Q: What chemical problem does this site on the phosphohistidine phosphatase from Lentisphaera pose?

A: It mixes charged, polar and oily surfaces. Arginines and histidines lie near acidic residues, exposed backbone and aromatic rings, so a binder has to cover the nonpolar parts while offering partners to the polar groups it takes away from water. All structures and binding outcomes here are predictions from modeled complexes, not measurements.

Q: The target sequence is: MLELIILRHAHAGEALTDFDRPLRGKGREEALQVGKVFEEKNIFPDYALVSPAARTIETYDLASQNWPNCPIVQPRSIYNGSLNSLLEALSEIPEGVQRAIIVAHNPGVSFLAEELNQAHDYLGFSPADWCYMSLNIEKWEDIHPTCATVISYA

The starting design, a 71-residue minibinder, is: MPSFEEIRKKLSDEILKDVKNIHYFSEDDDEDAFKLFKELSKEAEYHSFEANGRLFLAIVINGDLYVFLYA

In silico complex, binder last:
């Protein structure tokens, strides 16, 4: 059994490009609160896939500031990618990682959660919403539709 | 929201040639829009373009252009 946390970035402001849009004050508070929730649960990722957009990086940085450190990768493919691009990025997580977090955008995070969930139900993500799943797989390369059960979400 | 002319500059005339109606979904948290996008994307390819500091996803089906905010 592996575990996955899916997190949508918190509320963002404006910038010259979408890629550079920062969090707004509300979003920074939301990201900090996400961090506290996982701290209280004593649930921490040991690997992070973070979209390279400013808002997703800032969300992860704020949420994780009191978490144990872990490797972070920022694949461009999860910024403007399809559902298949998200699944491919997850399949490339190294063997030995037990709990990963992916920090990304809608509609991708909603599609990913629905695709993986064995119930196959739509799960909407507002900014800073997260979904914590158990995956009925032994290796990240074996990730496939309906392999997950939702443990909790908010 | 990008005008049809802005969209035309970002996407090809071939993609837009038969468009008669435009539907904009520009709310950051519009879950009904995201569900619609998912259903439409099963039937047609989508395209992305950037305008006014935001990224958008576009689908054309039967003369209808659907424009969704990437969020």
């Amino acid at each position: 059994m592996l575990e996955l946390i899916i997190l949508r970035h918190a509320h963002a402001g404006e910038a010259l490009t979408d890629f550079d849009r920062p969090l707004r004050g509300k979003g920074r508070e939301e990201a900090l609160q996400v961090g506290k929730v996982f701290e209280e649960k004593n649930i921490f990722p040991d690997y992070a896939l973070v979209s390279p957009a400013a808002r997703t990086i800032e969300t992860y940085d704020l949420a994780s500031q009191n978490w144990p450190n872990c490797p972070i990768v920022q694949p461009r493919s999860i910024y403007n990618g399809s559902l298949n691009s998200l699944l491919e990025a997850l399949s490339e997580i190294p063997e030995g990682v037990q709990r990963a977090i992916i920090v990304a955008h809608n509609p991708g995070v909603s599609f990913l959660a629905e695709e993986l969930n064995q119930a196959h139900d739509y799960l909407g993500f507002s900014p800073a919403d997260w979904c914590y799943m158990s995956l009925n797989i032994e290796k990240w390369e074996d990730i496939h539709p309906t392999c997950a059960t939702v443990i909790s979400y908010a | 929201m990008p005008s049809f002319e802005e969209i035309r500059k970002k996407l090809s005339d071939e993609i837009l040639k038969d468009v008669k109606n435009i539907h904009y979904f520009s709310e950051d948290d519009d879950e009904d829009a995201f569900k619609l996008f998912k259903e439409l994307s099963k039937e047609a390819e989508y395209h992305s373009f950037e305008a006014n500091g935001r990224l958008f996803l576009a689908i054309v089906i039967n003369g209808d252009l659907y424009v969704f905010l990437y969020a």

The first candidate makes the replacement F37V in the binder. What does that residue touch?

A: Phe37, in the third helix, rests against the target's Pro107 and Phe111. With valine, predicted affinity falls, and no reliable binding arrangement emerges. A short, branched side chain probably cannot cover those two rings. The starting design stays.

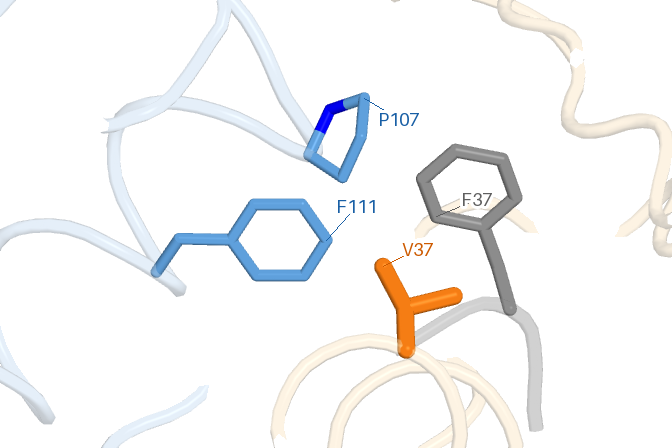
F37V beside the target's Pro107 and Phe111, with the old side chain gray, the new one orange and target residues blue. Dashes in these pictures mark polar contacts in a single prediction; the text goes by what most predictions agree on, which may be fewer bonds.

Q: What about L55V?

A: Leu55, on the binder's third strand, lies against the target's Asp18 and Asn80. Predicted affinity is about the same, and leucine is retained. Valine still touches Asp18 but loses Asn80, which suggests that this second contact contributes little.

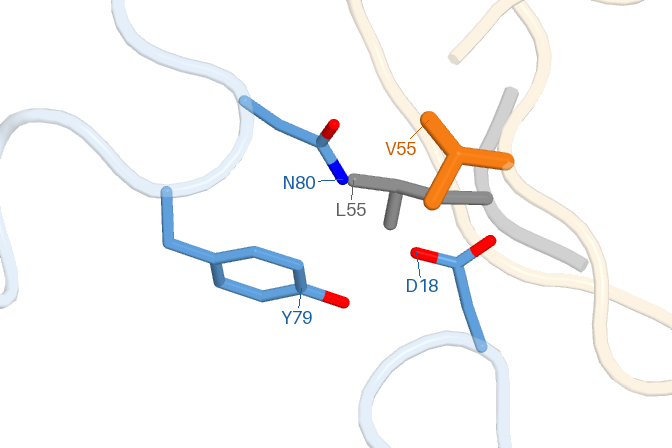
L55V with the target's Asp18, Tyr79 and Asn80.

Q: And E50T, on the neighboring strand?

A: The binder's Glu50 leans on the target's Thr17 and hydrogen-bonds to the backbone of Asp18. This candidate is expected to be a weaker binder and is set aside. Its placement on the target is uncertain, but threonine is plausibly too short to reach that backbone.

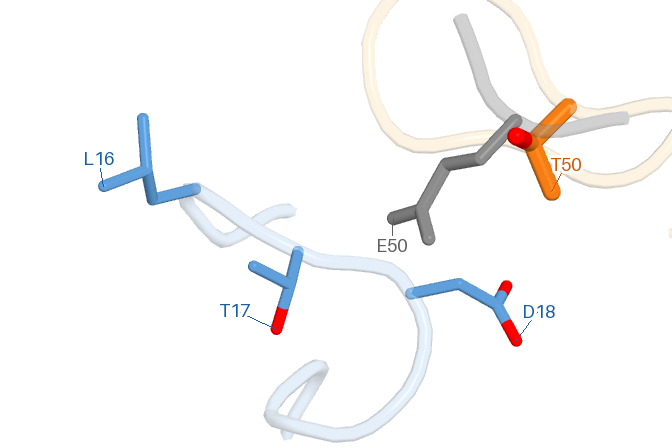
E50T near the target's Leu16, Thr17 and Asp18.

Q: What happens with F34W and E50H together?

A: Phe34, in the binder's third helix, contacts the target's Asn106 and Pro107, while Glu50 holds the Thr17 and Asp18 loop. The pair is predicted to destabilize the complex greatly, so neither is kept. The model gives no dependable arrangement. Tryptophan may be too bulky, or histidine a poor substitute for the carboxylate, but the effects cannot be separated.

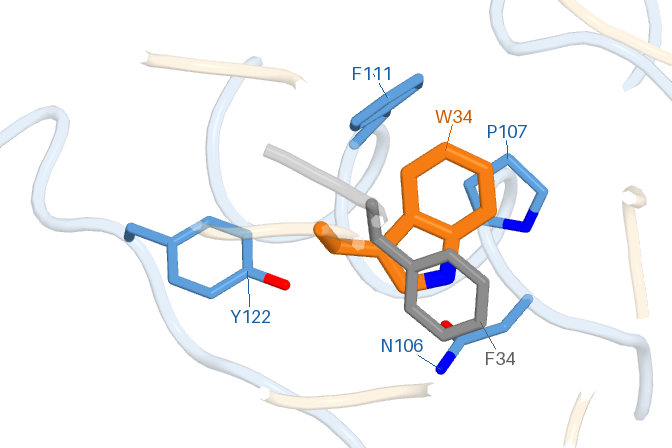
F34W with the target's Asn106, Pro107, Phe111 and Tyr122.

Q: How does E31D fare?

A: Glu31, in the same binder helix, only grazes the target's Tyr122 and Gly124. Predicted affinity rises, making this the best design so far. Asp31 itself has no lasting target contact. Elsewhere, the binder's Glu27 gains a salt bridge to Arg8 and its Tyr70 meets Asn106, while its Ala71 loses a backbone hydrogen bond to His9. The benefit may be indirect, through a small change in how the binder sits.

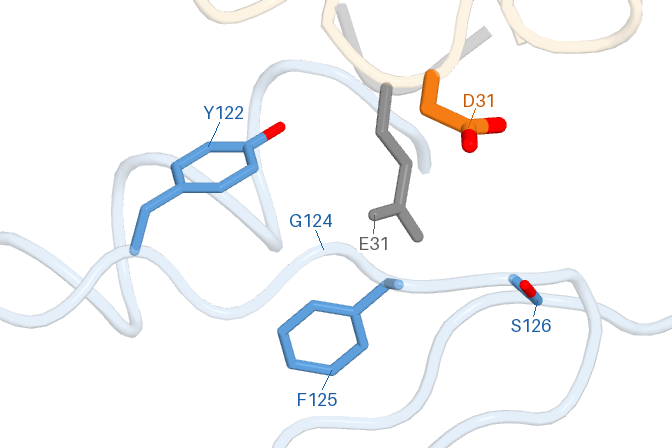
E31D near the target's Tyr122, Gly124, Phe125 and Ser126.

Q: With Asp31 in place, what does F34Y do?

A: The binder's Phe34 now nestles against the target's Asn106, Pro107 and Phe111. The candidate is expected to be a weaker binder and is dropped. Tyr34 lies against Ser110 and Tyr122 instead, so in this setting the added hydroxyl seems to go with a less favorable position for the ring.

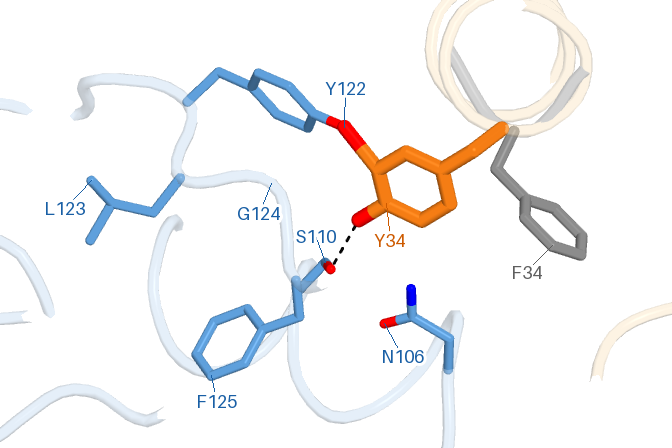
F34Y near the target's Asn106, Ser110 and Tyr122, with the old binder laid onto the new pose.

Q: What about lengthening an acid with D30E?

A: Asp30, in the binder's third helix, has no consistent partner on the target. The replacement is predicted to stabilize the complex and joins the best design so far. Glu30 forms a salt bridge with the target's Arg8, probably because the extra methylene brings its charge within reach. The binder's Asp31 now touches and hydrogen-bonds to Tyr122, and Ala71 regains its bond to His9, while the Glu27 bridge and Tyr70's contact with Asn106 disappear.

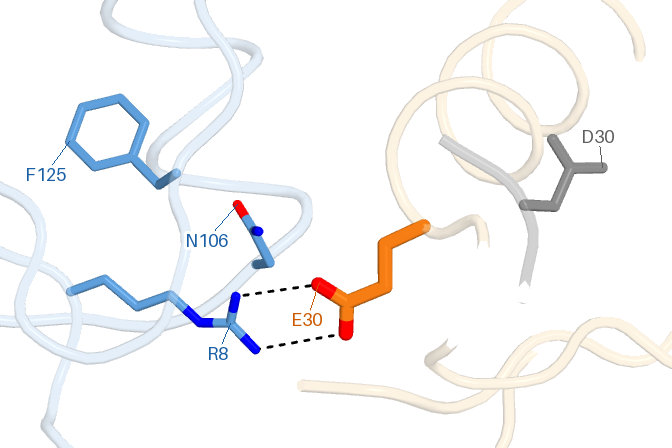
D30E with the target's Arg8, Asn106 and Phe125, with the old binder laid onto the new pose.

Q: The next candidate combines I22V with F34Y. Where do those sit?

A: Ile22, on the binder's first strand, makes no regular target contact, and Phe34 still meets the target's Asn106, Pro107 and Phe111. Predicted affinity rises, and both replacements are carried forward. Val22 stays out of the interface, while Tyr34 this time keeps all three of phenylalanine's partners. Either Val22 or the earlier arrival of Glu30 might help the ring stay put, so neither new replacement can take the credit alone.

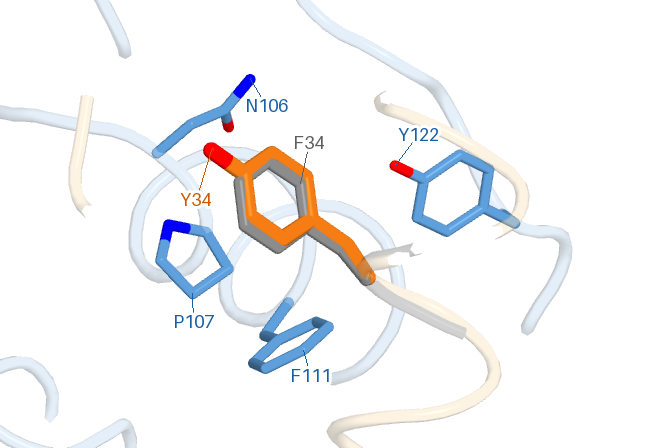
F34Y with the target's Asn106, Pro107, Phe111 and Tyr122.

Q: And A33G?

A: Ala33 is in the binder's third helix, without a steady target contact. Predicted affinity falls sharply, so alanine stays. Glycine touches nothing on the target either, but the binder's Glu30 loses Arg8 and Asp31 loses Tyr122. Glu27 takes over the salt bridge, and Tyr34 picks up Ser110 and Tyr122. Glycine favors helices much less than alanine does, and may loosen the segment that presents these side chains.

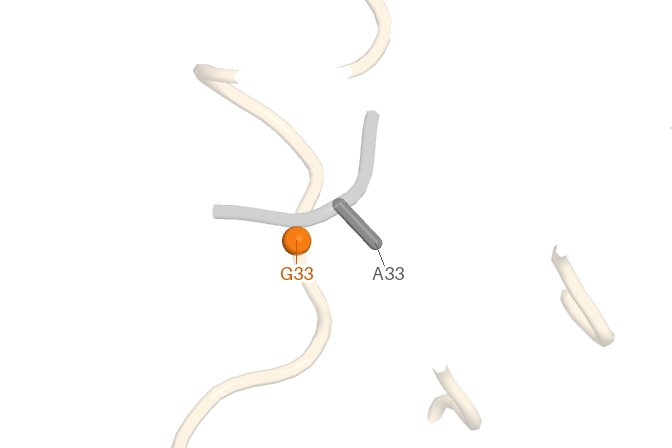
A33G, with no target residue close enough to be drawn.

Q: What if A33G comes with A71E?

A: Ala33 has no target partner, whereas Ala71, the binder's last residue, uses its backbone to hydrogen-bond with the target's Arg8, His9 and Asn106. This candidate is expected to be a much weaker binder and is discarded. Glu71 forms a salt bridge to Arg8 and keeps the bonds to His9 and Asn106, and the binder's Arg54 pairs with the target's Glu14. Glycine could account for the loss by itself, so this says little about glutamate.

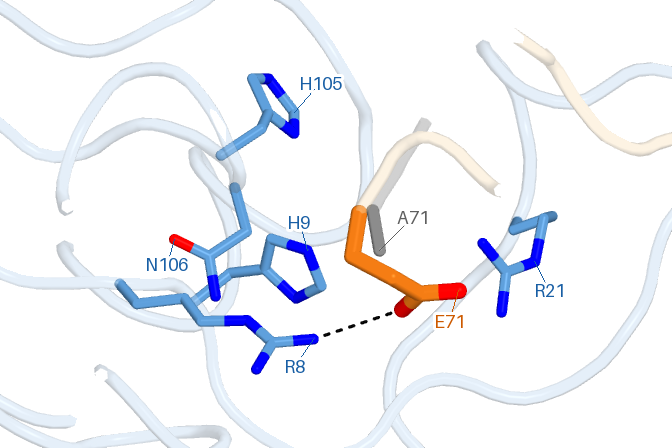
A71E with the target's Arg8, His9, Arg21, His105 and Asn106.

Q: What does removing a charge with D29N do?

A: Asp29, in the binder loop before the third helix, paired with the target's Arg8 in the starting design but has no steady partner by now. The replacement is predicted to stabilize the complex, giving a new best design so far. Asn29 has no lasting contact either, so the contacts do not explain the gain. It might ease repulsion within this very acidic stretch of the binder.

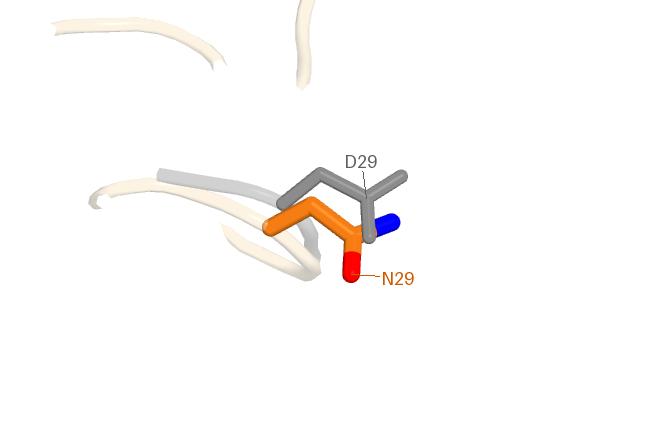
D29N, with no target residue near enough to show.

Q: How about F37L?

A: The binder's Phe37 still spans the target's Pro107 and Phe111. With leucine, predicted affinity falls, and phenylalanine is retained. Leu37 reaches Phe111 but not Pro107. Together with the valine result, this suggests that being nonpolar is not enough and that a broad ring suits the patch.

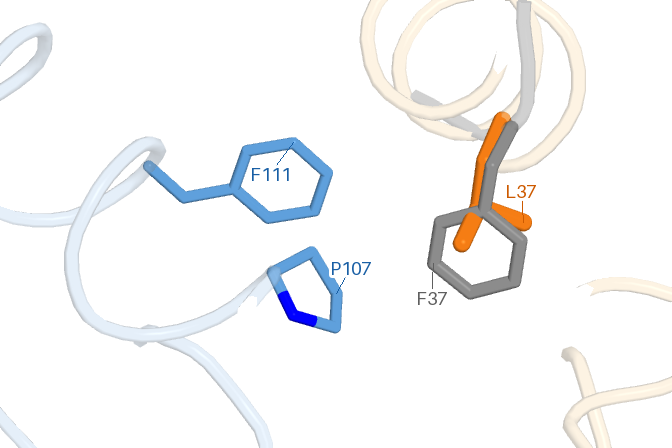
F37L beside the target's Pro107 and Phe111.

Q: And I15L?

A: Ile15, in the binder's second helix, does not engage the target. Predicted affinity is essentially unchanged, and the replacement is not adopted. Leucine also makes no steady contact, as one might expect of a conservative swap outside the interface.

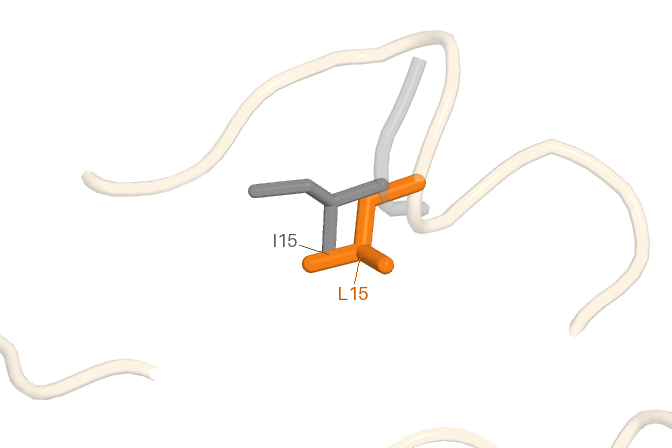
I15L, with no target residue within drawing distance.

Q: What does A71E do on its own?

A: In the best design so far, the backbone of Ala71 hydrogen-bonds to the target's Arg8 and Asn106. Glutamate is predicted to destabilize the complex severely and is left out. Yet Glu71 keeps both bonds, adds one to His9 and forms salt bridges with Arg8 and Arg21. Those contacts do not explain the loss. Possibly, crowding a second carboxylate beside the chain's terminal one, and stripping away its water, costs more than the bridges return.

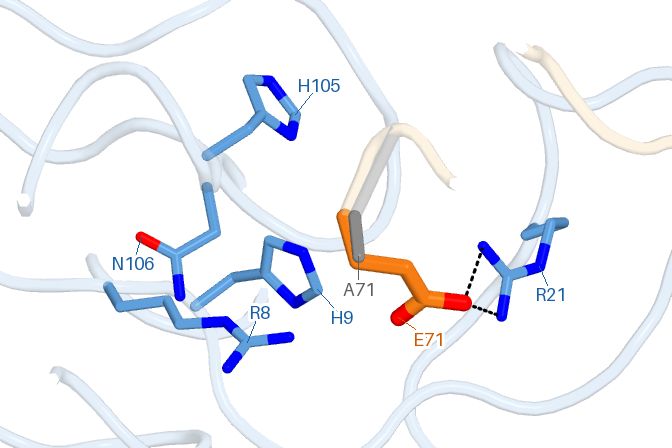
A71E among the target's Arg8, His9, Arg21, His105 and Asn106.

Q: What about D31M?

A: The binder's Asp31 sits against the target's Tyr122 and hydrogen-bonds to it. This candidate is expected to be a far weaker binder, so aspartate stays. Methionine merely brushes Leu123 and Gly124. Since the longer glutamate also did less well than aspartate, a short polar side chain appears to fit best here.

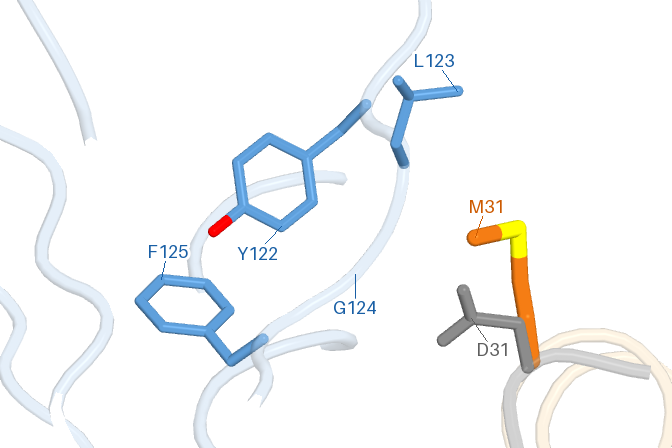
D31M near the target's Tyr122, Leu123, Gly124 and Phe125.

Q: And E30S?

A: The binder's Glu30 holds the salt bridge to the target's Arg8. Predicted affinity falls steeply, and the candidate is dropped. Ser30 makes only a glancing contact with Tyr122. The binder's Glu27 pairs with Arg8 instead but apparently cannot compensate, suggesting that it matters where the negative charge comes from.

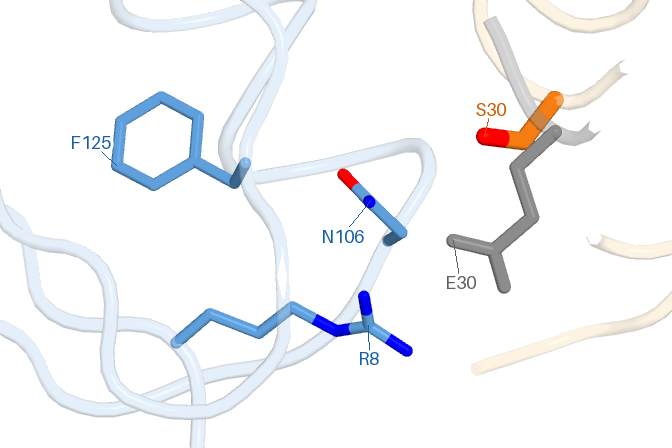
E30S with the target's Arg8, Asn106 and Phe125.

Q: What happens with S3T?

A: Ser3, in a loop near the binder's amino terminus, has no regular contact with the target. The complex is predicted to be about as stable as before, and serine remains. Threonine finds no partner either, so its extra methyl group probably goes unnoticed.

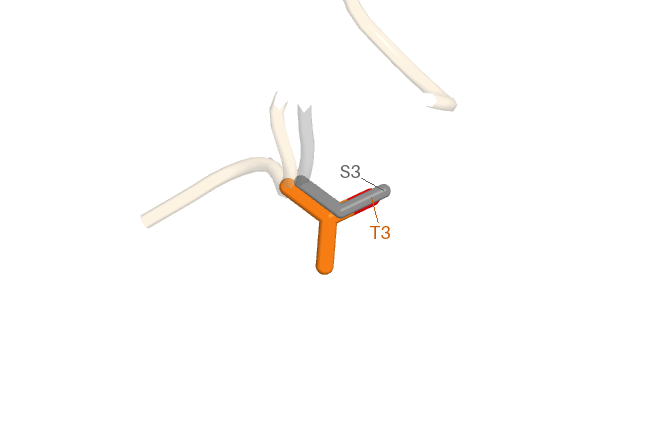
S3T, with no target residue close enough to appear.

Q: What about reversing a charge with E30K?

A: This again replaces the binder glutamate that pairs with the target's Arg8. The candidate is expected to be a much weaker binder and is not kept. No trustworthy placement is found, but lysine would remove the salt bridge and could repel the arginine. Comparing aspartate, serine and lysine with glutamate suggests that both reach and negative charge count.

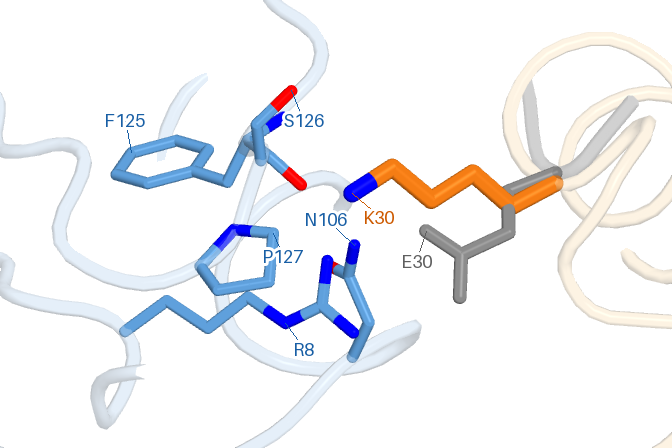
E30K near the target's Arg8, Asn106 and Phe125, with the variant laid onto the earlier design's pose.

Q: And N52K together with A71E?

A: Asn52, in the loop between the binder's second and third strands, has no steady target contact, and Ala71 bonds through its backbone to the target's Arg8 and Asn106. Predicted affinity falls a long way, and neither replacement is kept. Lys52 finds no partner, while Glu71 again adds the His9 bond and the bridges to Arg8 and Arg21. The result resembles A71E alone, so lysine offers no evident rescue.

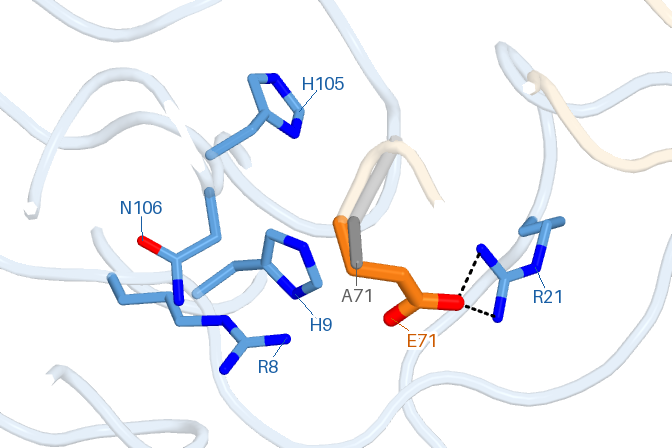
A71E surrounded by the target's Arg8, His9, Arg21, His105 and Asn106.

Q: Which design is best overall?

A: The one carrying I22V, D29N, D30E, E31D and F34Y. It is expected to be a much stronger binder than the starting design, and its interface is modeled with confidence.

Its sequence is: MPSFEEIRKKLSDEILKDVKNVHYFSEDNEDDAYKLFKELSKEAEYHSFEANGRLFLAIVINGDLYVFLYA

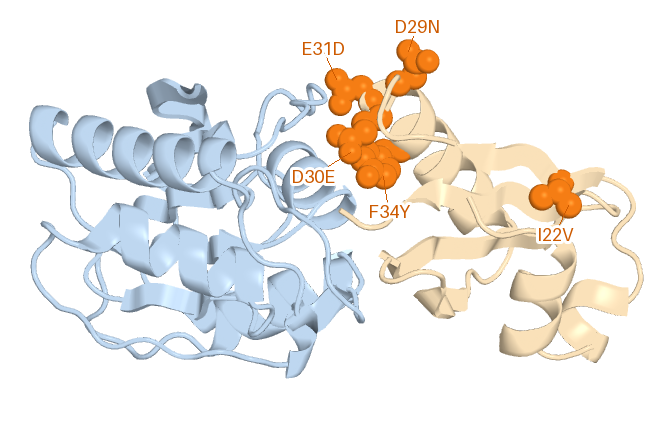
The final complex, with the target pale blue, the binder pale orange and the side chains that differ from the start as orange spheres.

Q: So what does this target want from a binder?

A: The predictions favor a helix that presents two acids and two aromatic rings. Binder position 30 suits glutamate, long enough to reach the target's Arg8, and position 31 suits a short aspartate next to Tyr122. Phe37 covers Pro107 and Phe111. The ring at 34 does best against those residues and Asn106, with tyrosine favored only in the design that also has Val22 and Glu30. On the same helix, Lys35 lies against Tyr122, and Lys38 pairs with Glu114.

The binder's sheet supplies the other side. Glu50, Gly53 and Leu55 hydrogen-bond to the target's Asp18, Ser48 bonds to Asn80, and Leu57 touches Pro107. At the chain's end, Tyr70 meets Tyr79, Asn80 and His105, while a small Ala71 offers its backbone to Arg8 and Asn106. Many of these positions are never varied, so their roles rest on the modeled contacts alone.

The predictions tolerate valine at 55 and conservative swaps at 3 and 15, and prefer asparagine to aspartate at 29. They argue against smaller aliphatic side chains at 37, threonine at 50, methionine at 31, serine or lysine at 30, and glycine at 33 within the helix. They also disfavor glutamate at 71, however attractive its extra salt bridges look.